User: The target is an insect version of late endosomal/lysosomal adaptor and MAPK and MTOR activator 4, and the binder is a nanobody.

Target sequence: MLDLDKIENSTGYLVLNEEGAVLSSHGDLQNDEKTANIVFGLVSLVDTVDPAVFPKHGCQKIAIVFDEFSYTICQSNKKIYVVKRWTNGNGGDLIDIGS

Starting nanobody: EVQLVESGGGLVQPGGSLRLSCAASGRTIGGFLLAWYRQAPGKGRELVAGITPGGSTYYADSVKGRFTISRDNAKNTLYLQMNSLRPEDTAVYYCAAFRINPDPPRQLVILRLNYWGQGTLVTVSS

Predicted structure:
């Protein structure tokens, strides 16, 4: 597991299980069950994207970009890692949090 | 520029049904991930249902089995059929369109929220 505290411009994070339950939370996302539900729903929906668009092993990371902030989501070890970040006004530049 | 306009909201008794529409103008929306969100008084916006360009659907647990999302690309319109309505479904309902930008070398999908509608009010009260 990468050190979520070292991600620059992070304002909070969530860790969810495969069923969307919150295992841990921090910062702006501390105890944010509504955001967890929104993210889990979008992750589940994106996992149904046509495999022909993604090579084998599918999509591992999702970015959801809003005007002032974004979520970066990574699935690893049967967990879902969600990092909230300021977008810095660049309109959705993404920072790879690795795996 | 795409404009999204919701309609079909209104006052309905518990157990009733409504069908919401979201008409898009300016360009076709067939390549977008489309979603319905709702916002109850004093609360944040929550995702209700979503549909991919390929037709796969998602529903929040609170509405599963009662609501059905669909799209008609020929009419450039998103729908939400709401059955067995409850007072807790009272909210302003918004449609949203996300542009999907896959980046296979990074194993990444970018969802950029491009468009919101203005909202349509649904009130469920006896």

What does the site look like?

Reply: It combines a largely hydrophobic helix face around target I38, L42 and L45, a loop carrying V53 and F54, and a strand from K61 to V65 that pairs with the binder's CDR3. Numbering is sequential along each chain, without an antibody scheme. All structures and outcomes here are computed predictions, not measurements.

User: What do T52N and I110T do in the first round?

Reply: Predicted affinity is much higher, and both mutations are carried forward. In CDR2, N52 keeps threonine's contact with target L45 and adds a hydrogen bond to its backbone. In CDR3, position 110 trades target L94 for A63. Asparagine's longer reach may explain the gain, though the pair shares the credit.

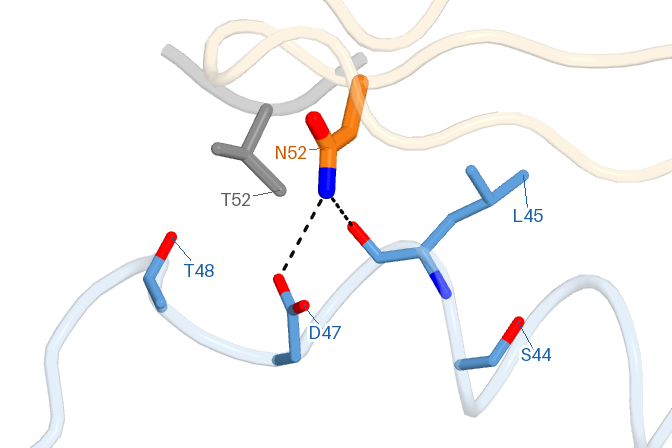
T52N is shown beside target S44, L45, D47 and T48, with the old side chain gray, the new one orange and the target blue. Here and below, any dashes link polar atoms that lie close in one sampled model; the text follows the consensus of the predictions, so the two can differ.

User: What about G50I with I100K?

Reply: Predicted binding is sharply reduced. Binder G50 lay at the edge of target L45, and binder I100 rested against target V49. The variant cannot be placed reliably, so crowding at 50 or an unwelcome charge at 100 is only a guess.

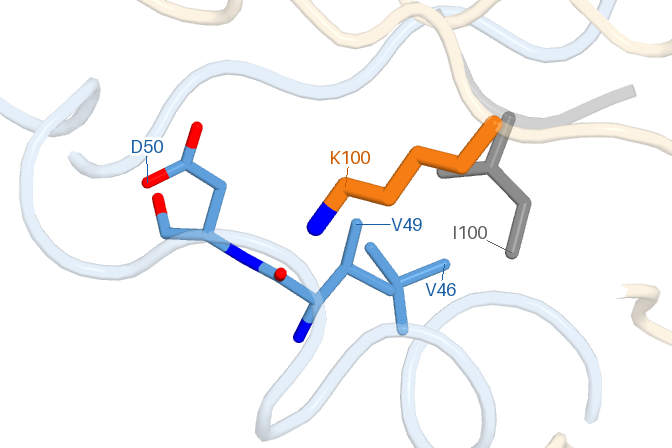
I100K is overlaid on the earlier pose near target V46, V49 and D50.

User: And I100P with P104L?

Reply: This pair is predicted to destabilize the complex. In CDR3, L104 makes fuller contact with target V53, but P100 loses target V49. Proline may also restrict the loop's shape.

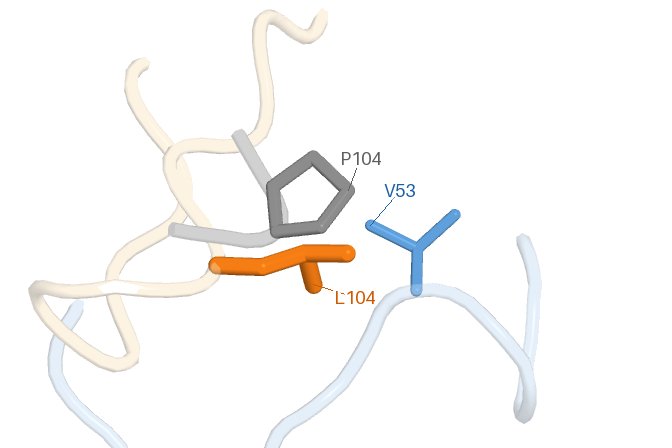
P104L is shown with target V53.

User: How do V109M and R112L fare?

Reply: Predicted affinity is lower. Binder M109 keeps its backbone bonds to the target strand but exchanges target V53 for V49, while binder L112 still meets target V65. Methionine may fit less neatly between helix and loop than compact valine.

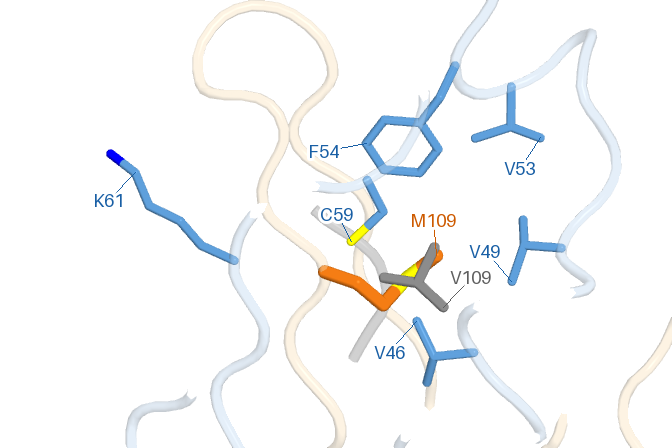
V109M is shown among target V46, V49, V53, F54, C59 and K61.

User: What happens with L108I?

Reply: It is predicted to be tolerated, without displacing the best design so far. This CDR3 residue retains target K61 and I62 and adds L94, suggesting that either branched hydrophobic side chain serves.

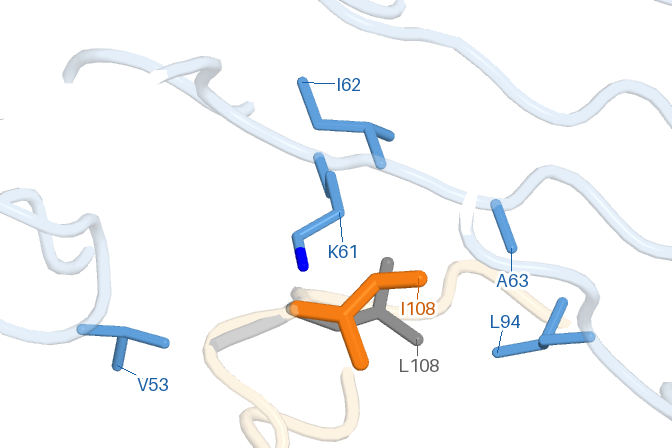
L108I appears with target V53, K61, I62, A63 and L94.

User: And Y58F with D103Q?

Reply: Predicted binding is reduced. Without its hydroxyl, CDR2 residue 58 loses a hydrogen bond to the target N37 backbone, though the ring still lies along the helix. Binder 103 loses a marginal contact with target V53. Either mutation could be responsible.

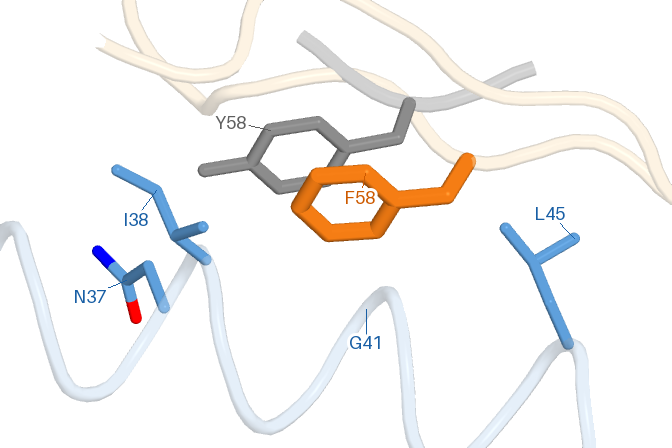
Y58F is shown against target N37, I38, G41 and L45.

User: What does Y58R do alone?

Reply: It is predicted to be damaging. Arginine touches target S44 and L45 but gives up G41 and the bond to N37. A flat ring probably covers the helix surface at glycine better than a flexible, charged chain.

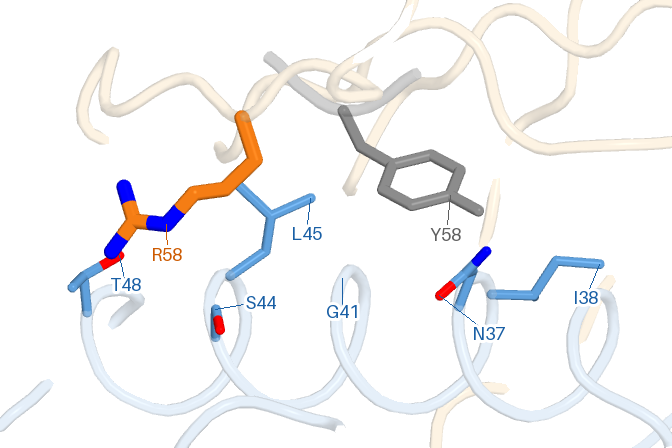
Y58R appears near target N37, G41, S44 and L45.

User: And Y58H together with R106Q?

Reply: Predicted binding is essentially unchanged, and neither is kept. Histidine preserves contact with target G41 and L45, while binder Q106 gains a backbone hydrogen bond to target K61. A ring at 58 may suffice without the bond to target N37, or the second mutation may compensate.

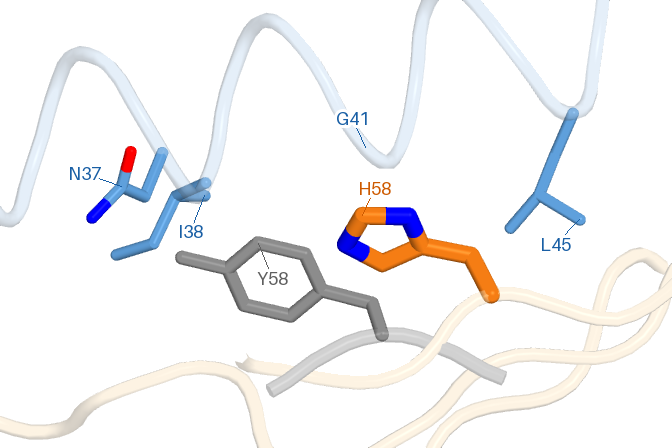
Y58H is shown with target N37, I38, G41 and L45.

User: How does V109F compare?

Reply: It is predicted to destabilize the complex. The backbone pairing and target V46 contact survive, but the side chain leaves target V53 and F54 for K56. The ring seems too large for valine's niche.

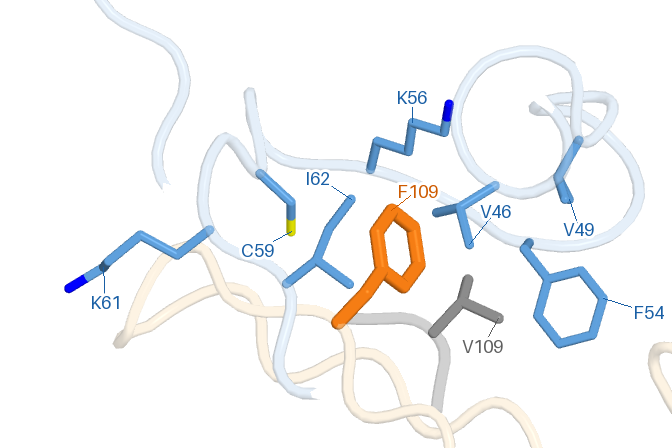
V109F appears among target V46, F54, K56 and K61.

User: What about L33I, in CDR1?

Reply: Predicted affinity is about the same, so the binder keeps L33. Isoleucine reaches target V46 as well as L45, but the extra contact brings no evident benefit.

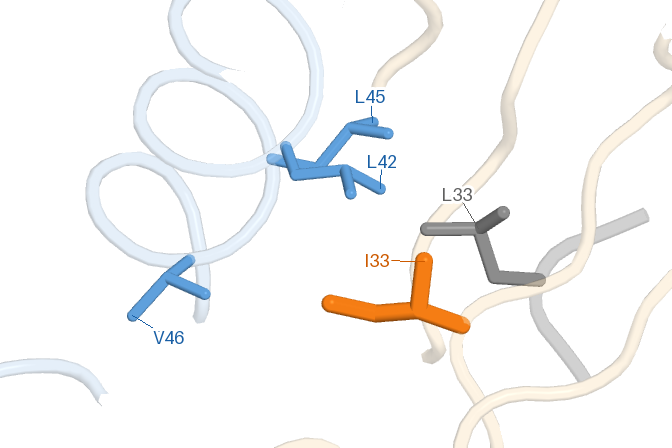
L33I is shown beside target L42, L45 and V46.

User: What comes of L108G and R112K?

Reply: Together they lower predicted affinity. Binder K112 maintains contact with target V65, but G108 only grazes target K61 and L94, where leucine lay against K61 and I62. Glycine's flexibility may also loosen the paired strand.

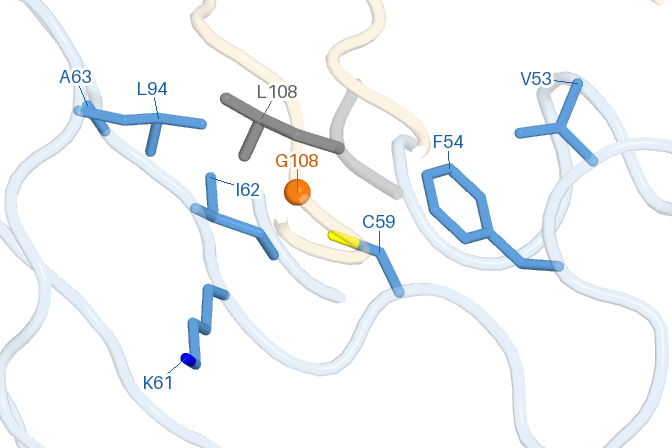
L108G appears with target K61, I62, A63 and L94.

User: And a round with F98Y and T110I?

Reply: Predicted binding is improved, making this the best design so far. In CDR3, Y98 keeps target F66 and adds L42, while the restored I110 only brushes target A63 and V65. The pose shifts, and framework Y37 and L47 gain helix contacts. Better seating may explain the result, but neither mutation is isolated. Binder Y58 loses its bond to target N37, so that bond appears dispensable.

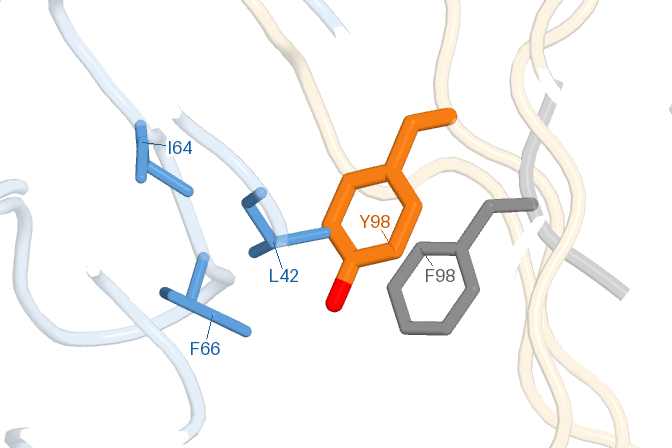
F98Y is shown with target L42, I64 and F66.

User: What follows from L108Q and V109I?

Reply: They are predicted to be damaging. Binder 108 loses target I62 and A63, and binder 109 loses target K56 and C59. Backbone bonds at 109 persist, which points to poorer side-chain fit, from polarity at 108 or bulk at 109.

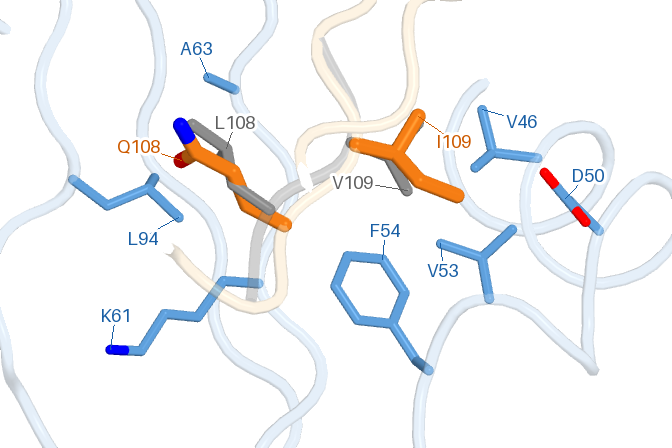
V109I and L108Q appear near target V46, F54, K61 and A63, with the old binder overlaid on the new pose.

User: What about N101S?

Reply: It is predicted to be advantageous and joins the best design so far. Both side chains merely skim target F54, so direct contacts do not explain the gain. Neighboring binder P102 now reaches target H57, perhaps because CDR3 settles differently.

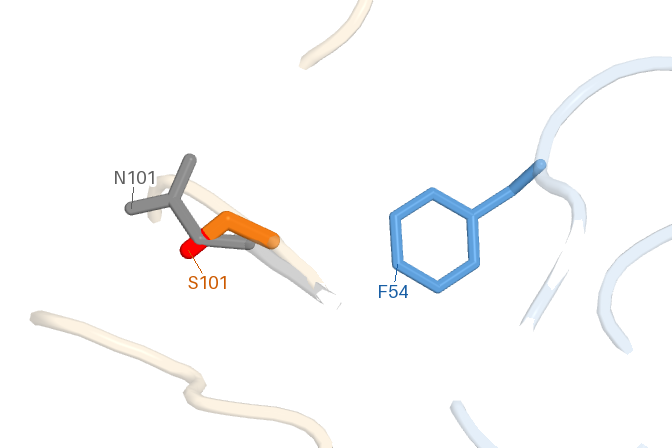
N101S is shown beside target F54.

User: How do I51F and Y58L fare?

Reply: Predicted affinity is far lower. Binder 51 hardly meets the target either way, while L58 keeps target G41 and L45 but loses F40. Losing the ring at 58 may matter, or phenylalanine at 51 may distort CDR2 from within.

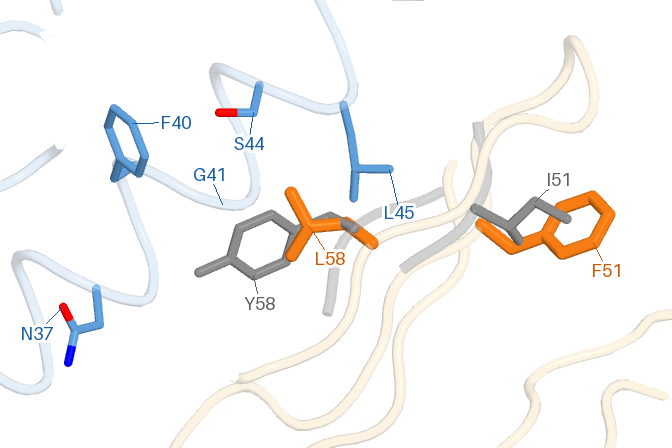
Y58L and I51F appear with target N37, F40, G41, S44 and L45.

User: And N52F?

Reply: It is predicted to destabilize the complex severely. Phenylalanine reaches target D50 and F54 but cannot make asparagine's hydrogen bonds to target T48 and the L45 backbone. Binder S56 also loses its bond to target T48. This end of the helix apparently suits a small polar partner.

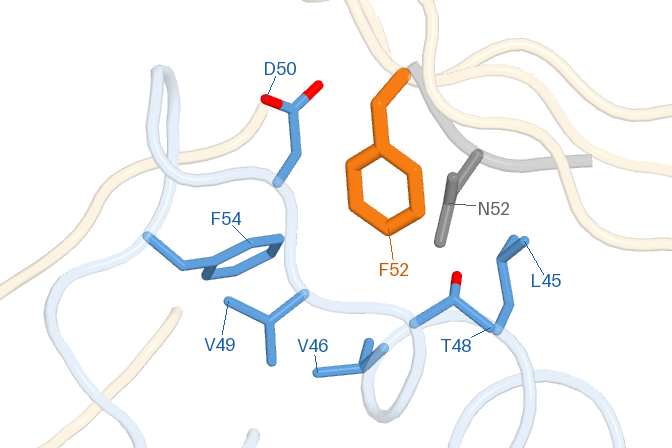
N52F is shown among target L45, T48, V49, D50 and F54.

User: What does R112F do?

Reply: Predicted binding is greatly reduced. Either side chain rests against target V65, although binder P102 and L108 lose target H57 and L94, respectively. These contacts do not readily explain so large a drop.

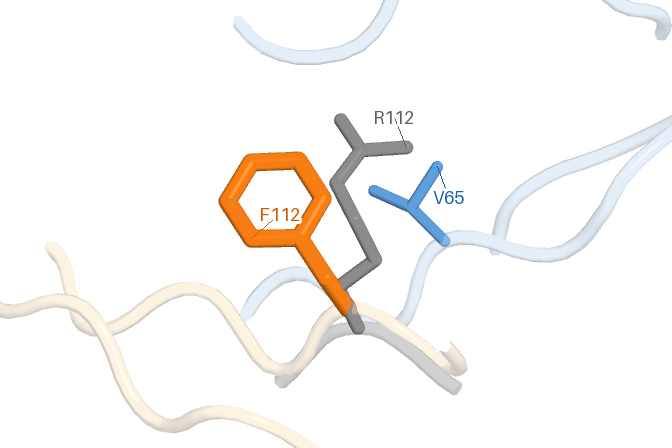
R112F appears next to target V65.

User: And P53A with L113V?

Reply: The pair is predicted to be highly damaging. Binder V113 still touches target F66 but loses the backbone bond to V65, possibly fraying the strand pairing. In CDR2, A53 has no stable target contact and S56 loses its bond to target T48, so proline may have held that loop in shape.

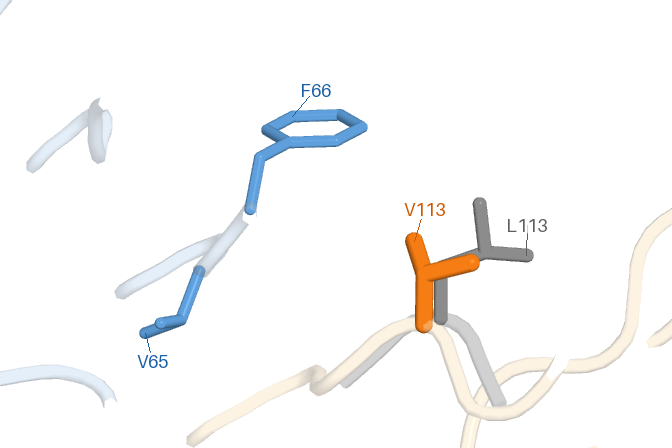
L113V is shown with target V65 and F66.

User: Which design is best overall?

Reply: The one carrying T52N, F98Y and N101S, with position 110 back to isoleucine. Its predicted affinity is much higher than the start's, and its interface is modelled with confidence.

Final nanobody: EVQLVESGGGLVQPGGSLRLSCAASGRTIGGFLLAWYRQAPGKGRELVAGINPGGSTYYADSVKGRFTISRDNAKNTLYLQMNSLRPEDTAVYYCAAYRISPDPPRQLVILRLNYWGQGTLVTVSS

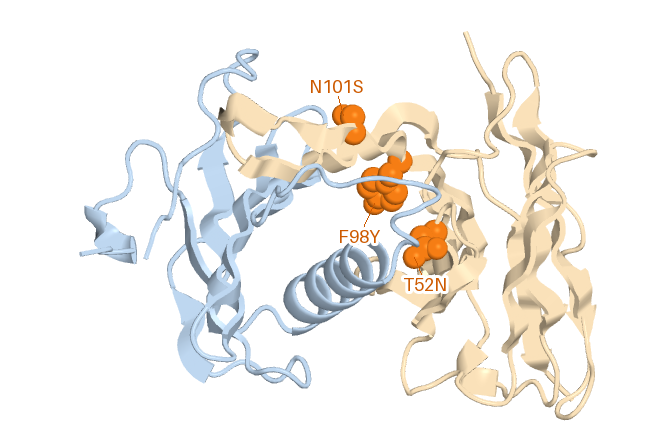
The final complex shows the target in pale blue and the binder in pale orange, with side chains changed from the start as orange spheres.

User: What does this target want from a binder?

Reply: The predictions favor a CDR3 strand, binder 107 to 113, whose backbone pairs with target Q60 to V65. Along it they favor leucine or isoleucine at 108, compact valine at 109 and arginine at 112, with binder L111 and L113 supplying hydrophobic contacts.

Against the helix, they favor hydrogen-bonding asparagine at binder 52 and a ring at 58, preferably one with a polar group. Binder Y98 spans target L42 and F66, while I100 and P102 meet the target loop, with serine preferred to asparagine between them.

They disfavor phenylalanine at binder 52, 109 or 112 and arginine at 58. Paired mutations also suggest avoiding added bulk at 50 or 51, loss of the branched hydrophobic side chains at 100 or 108, and changes that shorten the strand pairing.